# Nanobody mutants against a bacterial single-stranded DNA-binding protein

The target is a bacterial single-stranded DNA-binding protein.

Target sequence: MGLNRVILTGNLTADPELRYTQTGQARTRFNIAVDRQYRDREGKLQRETTFVPIVVWGPQAESCANYLQKGRMVAVDGRLRIDTFETQEGERRKVVEVVAQRVEFLGPRPEGVEAEEEPIERPGPEPEPEPEEEIPF

Starting nanobody, numbered sequentially along the chain: QWQLVESGGGLVQAGGSLRLSCTASGFSRPITVMGWYRQTAGNEREWVAVISSLGTTSIADSVKGRFTISRDNAKNTVYLQMNSLKPEDTAVYYCMAKRDGEKPGDMYWGQGTPVTVSS

Predicted complex (target, then binder):
Amino acid sequence: MGLNRVILTGNLTADPELRYTQTGQARTRFNIAVDRQYRDREGKLQRETTFVPIVVWGPQAESCANYLQKGRMVAVDGRLRIDTFETQEGERRKVVEVVAQRVEFLGPRPEGVEAEEEPIERPGPEPEPEPEEEIPF
Amino acid sequence: QWQLVESGGGLVQAGGSLRLSCTASGFSRPITVMGWYRQTAGNEREWVAVISSLGTTSIADSVKGRFTISRDNAKNTVYLQMNSLKPEDTAVYYCMAKRDGEKPGDMYWGQGTPVTVSS
């Protein structure tokens, strides 16, 4: 029994993709760009970007699909999942994804709008990991 | 005993489409990755596309934009939609499955389904 938590902030690289399983459970997928800035030994500002696939289940998935779009910033609290496979000549590659427990929408509210909060993703217990998926994704 | 059963191969004209399917059964542990490889005579088996049980895909550059991979977890079935086929796509296509917790090279293979793309 180990600890598996990943906490990220980043901007969507494209609009989210929503699908429903045969039993009607929602799943939304999107990628985020996660930036890191640091100064090198010479004091110059450097920037690194990591692209992370995010998977969201249930009511939160619907909220993500309805309210997020390319460029929007989010905070993701979730679990890391990595699968490794071999390509040709024994070359190894990984499929990496974060299964979100919670997604927080970040960024400015439109000025002058009373706080009707964006739908709050239910920080739920562990997402149900067994939903049946329809074809195609 | 586990099985990977492929279908959908055949002869098609260049520019045409085919849809391959592969159904997994009899595995003792969950399958986390499924995908497709292909092999031409005299060459090693080449990766084409994979998909995780959560829907994350990785697709080889040579077919990106033309091939789409999808998966139905309830049926343990993976699909490869092949569009805009070229004679270079002629190969035997093999279904691959990988179980939870196995080493990268411990992949399970179907028997292969031939695809011929005529010019």
């Amino acid at each position: 029994m180990g600890l598996n938590r990943v906490i990220l902030t980043g901007n969507l690289t494209a609009d989210p993709e929503l699908r429903y399983t045969q039993t009607g459970q929602a799943r939304t997928r999107f990628n985020i760009a996660v930036d890191r800035q640091y100064r090198d030994r010479e004091g110059k500002l450097q920037r690194e970007t990591t692209f992370v696939p995010i998977v969201v289940w249930g009511p939160q998935a619907e909220s993500c699909a309805n309210y997020l779009q390319k460029g929007r910033m989010v905070a993701v609290d979730g679990r890391l999942r990595i699968d490794t496979f071999e390509t040709q000549e024994g070359e190894r590659r990984k499929v990496v994804e974060v299964v979100a427990q919670r997604v927080e929408f970040l960024g400015p509210r439109p000025e002058g709008v009373e706080a009707e909060e964006e739908p709050i993703e239910r920080p739920g217990p562990e997402p149900e990991p067994e939903p049946e998926e329809e074809i195609p994704f | 005993q586990w099985q990977l059963v492929e279908s959908g191969g055949g002869l098609v004209q260049a520019g045409g489409s085919l849809r391959l399917s592969c159904t997994a059964s009899g595995f003792s542990r969950p399958i986390t990755v499924m995908g497709w490889y292909r092999q031409t005579a005299g060459n090693e088996r080449e990766w084409v596309a994979v998909i995780s049980s959560l829907g994350t895909t990785s697709i080889a550059d040579s077919v990106k934009g033309r091939f789409t991979i999808s998966r139905d977890n309830a049926k343990n079935t993976v699909y490869l939609q092949m569009n805009s086929l070229k004679p270079e796509d002629t190969a035997v296509y093999y279904c691959m499955a990988k179980r939870d917790g196995e080493k990268p090279g411990d992949m399970y293979w179907g028997q292969g389904t031939p695809v011929t793309v005529s010019s």

None of these binders has been made or tested, and every structure and binding effect is a computed prediction.

Mutant 1. M to L at position 107, in CDR3 of the starting design, is predicted to favor binding. The methionine lies against the target's E86, whereas leucine meets its F85. The binder shifts: its V33 and M96 reach F85 and its K98 forms a salt bridge with target D83, although its Y37 and W47 lose contacts. Pairing leucine with an aromatic ring plausibly helps. The mutation is kept.

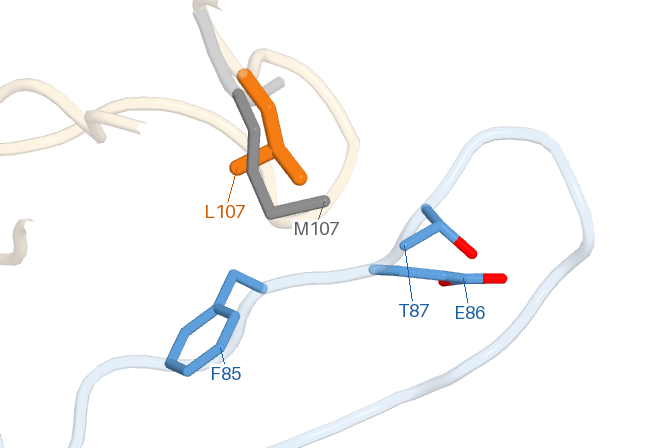
M to L at position 107 near target F85, E86 and T87, with the old binder overlaid on the new pose (old side chain gray, new orange, target blue). In every panel, a dashed line is a polar contact in that particular model; a bond that most other predictions lack is treated as absent in the text.

Mutant 2. With V to L at position 33, in CDR1, the modelled interaction is strengthened. Valine touches the target's D83 and F85, and the longer leucine also reaches V95, probably filling this hydrophobic patch better. As the pose adjusts, binder Y37 regains a hydrogen bond to the target's E86 backbone and binder W47 returns to F85. The leucine is carried forward.

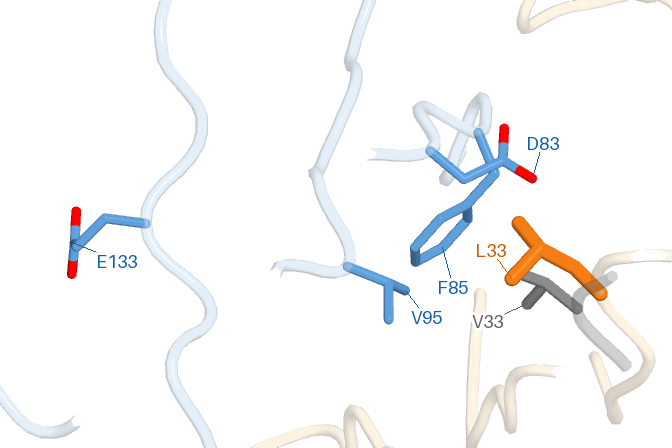
V to L at position 33, with target D83, F85 and V95.

Mutant 3. Where S to R is made at position 52, in CDR2, predicted affinity falls steeply. Serine hydrogen-bonds to the target's E97, while the arginine mutant cannot be placed reliably on the target. Arginine's charge should suit glutamate, so lack of room is the likelier problem. Serine stays.

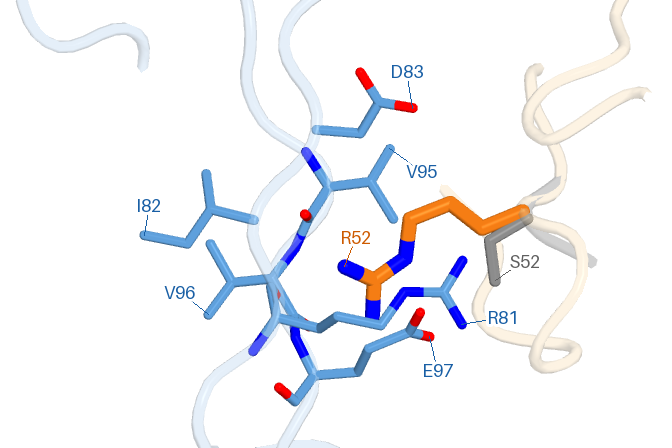
S to R at position 52, overlaid on the earlier pose near target R81, D83, V95 and E97.

Mutant 4. With G to N at position 105, in CDR3, computed affinity is lower than that of the best design so far. Glycine only grazes the target's E86, and asparagine rests against it. The added contact does not explain the loss, though the loop may need glycine's backbone freedom. The mutation is dropped.

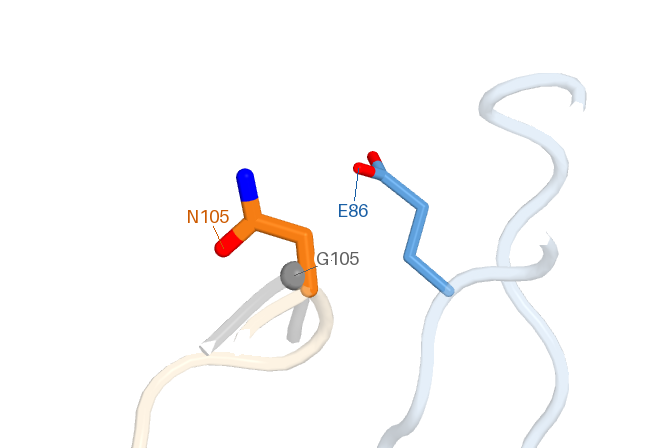
G to N at position 105, beside target E86.

Mutant 5. Swapped into the best design so far, K to R at position 98, in CDR3, severely impairs predicted binding. Both side chains form a salt bridge with the target's D83. With arginine, however, the pose moves, binder Y37 leaves target T87, and binder D61 approaches the similarly charged target E133. The bulkier group may preserve the bridge at the expense of the surrounding fit. Lysine stays.

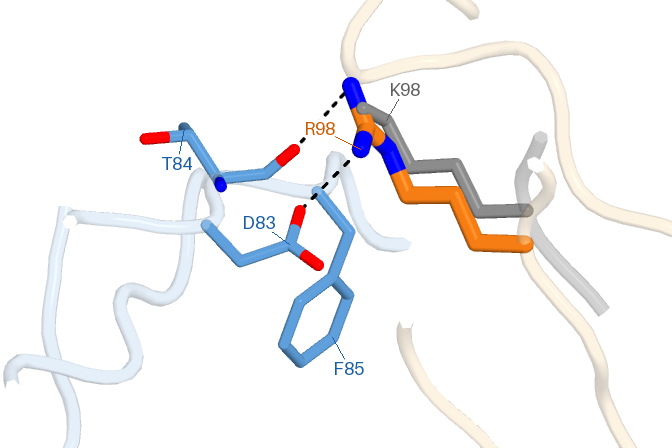
K to R at position 98, with target D83, T84 and F85.

Mutant 6. S to Y at position 53, in CDR2, seems inconsequential for predicted binding. Serine's hydrogen bond to target R81 disappears, as does binder L54's contact with that arginine. In exchange, the tyrosine residue hydrogen-bonds through its backbone to target R27, bonds to the target's E133 backbone, and lies along E133 to P136. Gains and losses may cancel, and serine is retained.

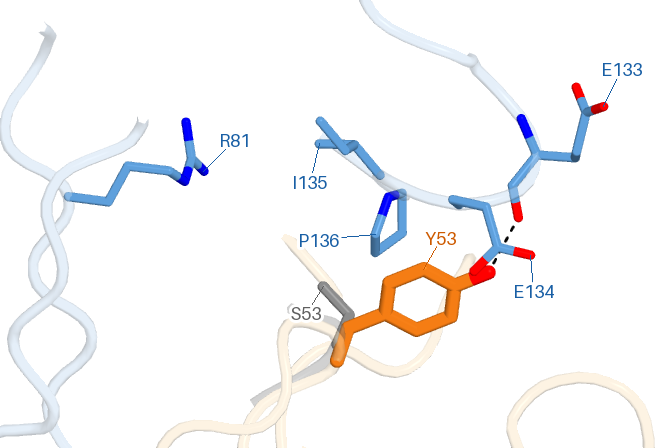
S to Y at position 53, with target R81 and E133 to P136.

Mutant 7. With T to N at position 32, in CDR1, the predicted interaction is strengthened. Threonine hydrogen-bonds to the target's D83, and asparagine bonds to both D83 and R81. Its amide can donate to an acid while accepting from an arginine, which likely accounts for the gain. The mutation is kept.

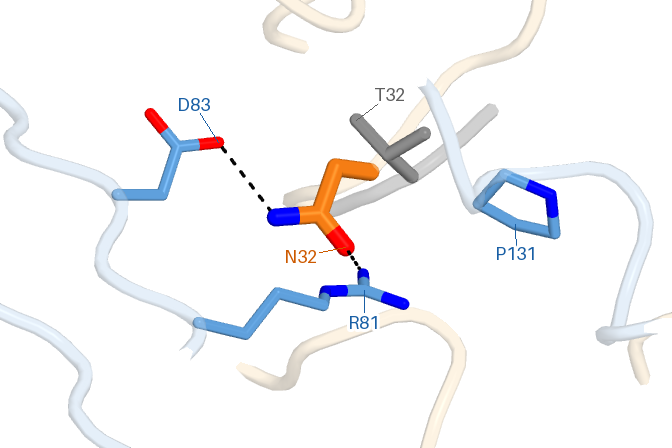
T to N at position 32, with target R81 and D83.

Mutant 8. Where T to D is made at position 56, in CDR2, expected affinity drops sharply. Threonine hydrogen-bonds to the target's R29 and E97 and nestles against its P53 and V95. The aspartate mutant has no dependable bound arrangement, perhaps because it brings negative charge beside E97 and a nonpolar surface. Threonine stays.

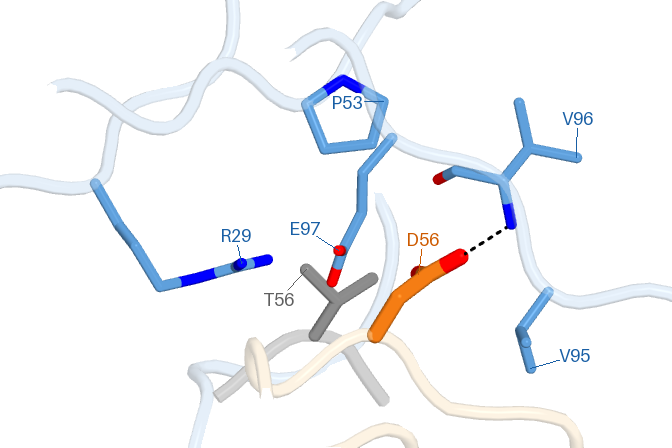
T to D at position 56, with target R29, P53, V95 and E97.

Mutant 9. With T to H at position 56, predicted affinity is far lower than that of the best design so far. In a shifted pose, histidine touches the target's P53, V95 and E97 but makes neither of threonine's hydrogen bonds. A new contact between binder N73 and target F137 apparently cannot make up for them. The mutation is set aside.

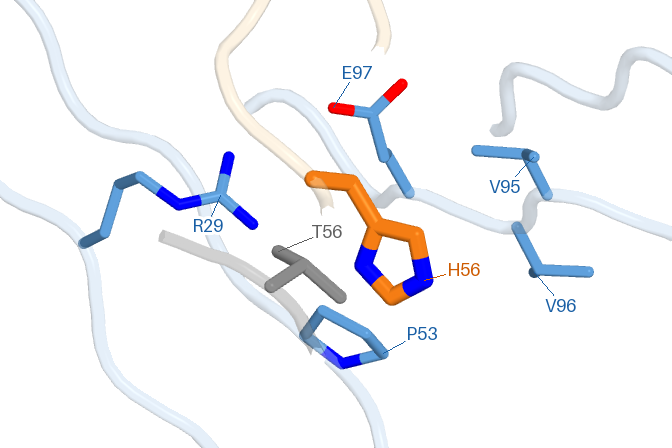
T to H at position 56, with target R29, P53, V95 and E97.

Mutant 10. Introduced into the best design so far, N to Y at position 32 impairs modelled binding. Tyrosine leans on the target's R81 and D83 and hydrogen-bonds to E97 instead of to them. The binder moves, and its D100 gains a salt bridge with R81 while its S53 and L54 lose hold of that residue. The ring seems to disturb a polar network that suits the compact amide, and asparagine remains.

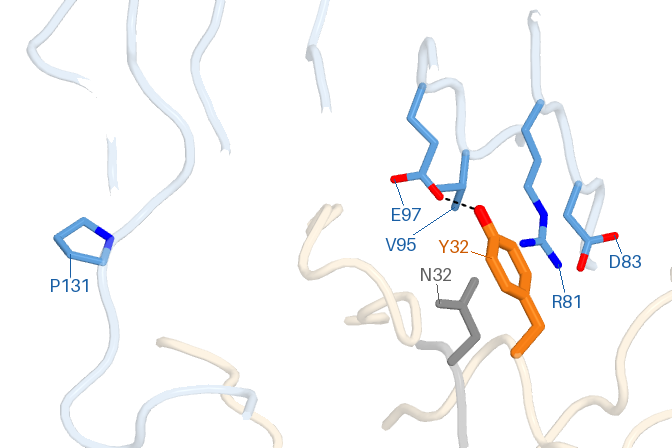
N to Y at position 32, with target R81, D83 and E97.

Mutant 11. V to F at position 50, in CDR2, is predicted to be unfavorable to binding. Valine contacts the target's F85, and phenylalanine extends to R93 and V95 as well. The pose changes, however, taking binder W47 off target F85 and T87 and breaking binder Y37's bond to the target's E86 backbone. The ring probably crowds its neighbors. Valine stays.

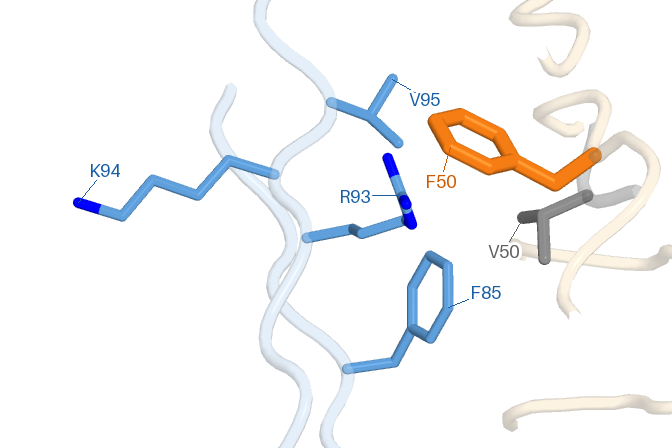
V to F at position 50, with target F85, R93 and V95.

Mutant 12. With D to Y at position 100, in CDR3, the computed interaction keeps about the same strength. Aspartate has no lasting contact with the target, whereas tyrosine lies against its R81 and D83 and hydrogen-bonds to its I82 backbone. The altered pose also adds hydrogen bonds from binder K98 and G101. The contacts do not explain why no gain follows, and the mutation is not adopted.

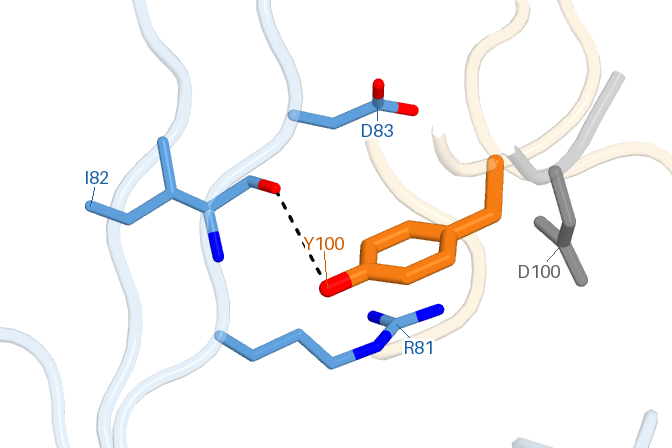
D to Y at position 100 near target R81, I82 and D83, with the old binder overlaid on the new pose.

Mutant 13. Where G to L is made at position 101, in CDR3, predicted affinity plunges. Glycine makes no consistent target contact, yet with leucine the binder's placement becomes uncertain. The loop may need a conformation or a tight clearance that leucine cannot allow. Glycine stays.

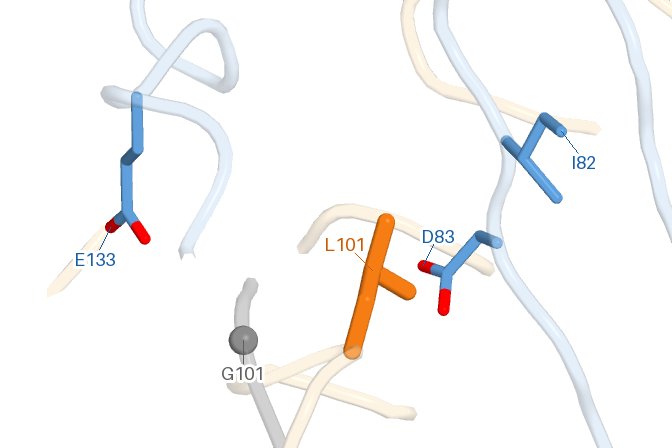
G to L at position 101, overlaid on the earlier pose near target I82, D83 and E133.

Mutant 14. With K to R at position 98, now alongside binder N32, modelled affinity is far lower than that of the best design so far. Arginine keeps the salt bridge to target D83 and adds a hydrogen bond to the target's T84 backbone. The binder shifts, though, and its P104 loses both its contact with target F85 and its backbone bond to E86. As in mutant 5, arginine appears to unsettle nearby contacts, and lysine is retained.

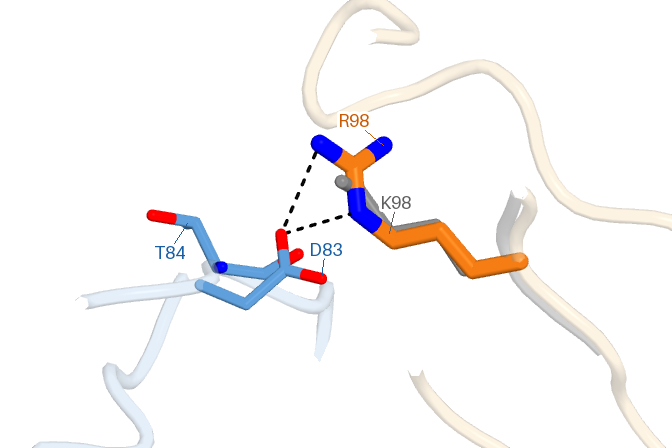
K to R at position 98 near target D83 and T84, with the old binder overlaid on the new pose.

Mutant 15. Placed in the best design so far, S to K at position 52 greatly impairs predicted binding. The serine that bonds to target E97 is gone, and no trustworthy complex emerges. Together with the arginine result, this suggests a site too tight for a long side chain, even one of complementary charge. Serine stays.

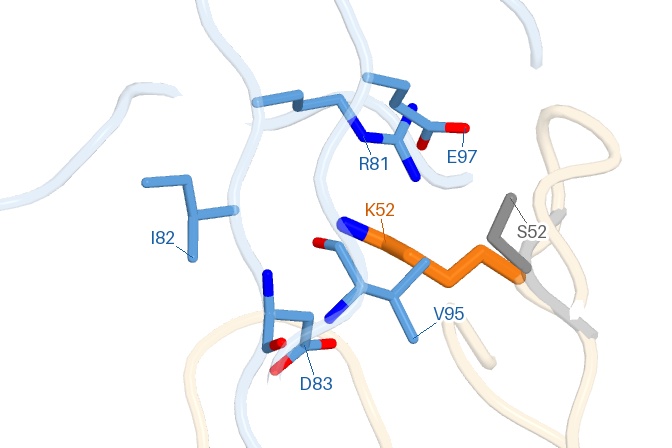
S to K at position 52, overlaid on the earlier pose near target R81, D83, V95 and E97.

Mutant 16. V to D at position 50 is predicted to be highly unfavorable to binding. Valine sits against the target's F85, while the aspartate mutant has no well-defined position on the target. Burying a charge beside that ring is probably costly. The mutation is dropped.

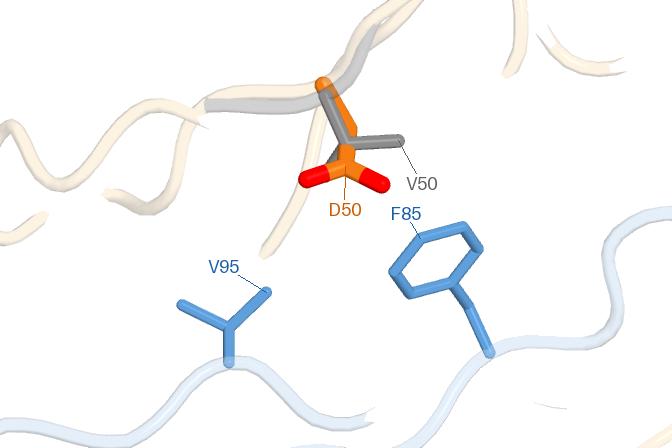
V to D at position 50, overlaid on the earlier pose near target F85 and V95.

The best design overall is mutant 7, which combines M to L at position 107, V to L at position 33 and T to N at position 32. It is predicted to bind far better than the start, with a confidently modelled interface.

Final sequence: QWQLVESGGGLVQAGGSLRLSCTASGFSRPINLMGWYRQTAGNEREWVAVISSLGTTSIADSVKGRFTISRDNAKNTVYLQMNSLKPEDTAVYYCMAKRDGEKPGDLYWGQGTPVTVSS

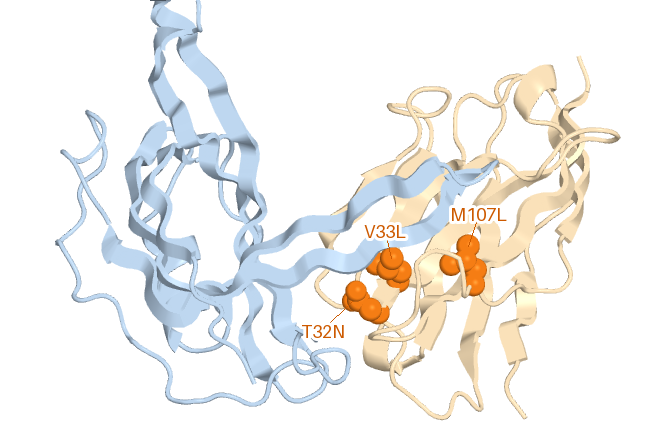
The final complex, with the target pale blue, the binder pale orange and side chains that differ from the start as orange spheres.

The predictions favor a binder that covers F85 and V95 on the target's strands with medium-sized nonpolar side chains: leucine at 33 and valine at 50, supported around F85 by the binder's W47 and P104. Leucine is also preferred to methionine at 107, although it is not among the final contacts. Binder Y37 and P104 hydrogen-bond to the target's E86 backbone, and binder L54 rests on target V55 and W57.

For the target's charged residues, the predictions favor closely fitted polar partners. Binder N32 bridges target R81 and D83, binder K98 pairs with D83, and the small hydroxyl side chains of binder S52 and T56 bond to target E97.

They disfavor long basic side chains at binder position 52, aspartate or histidine at 56, aspartate or phenylalanine at 50, tyrosine at 32, arginine at 98, and leucine or asparagine in place of the glycines at 101 and 105, respectively. Extra contact alone is not enough, since tyrosine at 53 or 100 touches more of the target without improving predicted binding.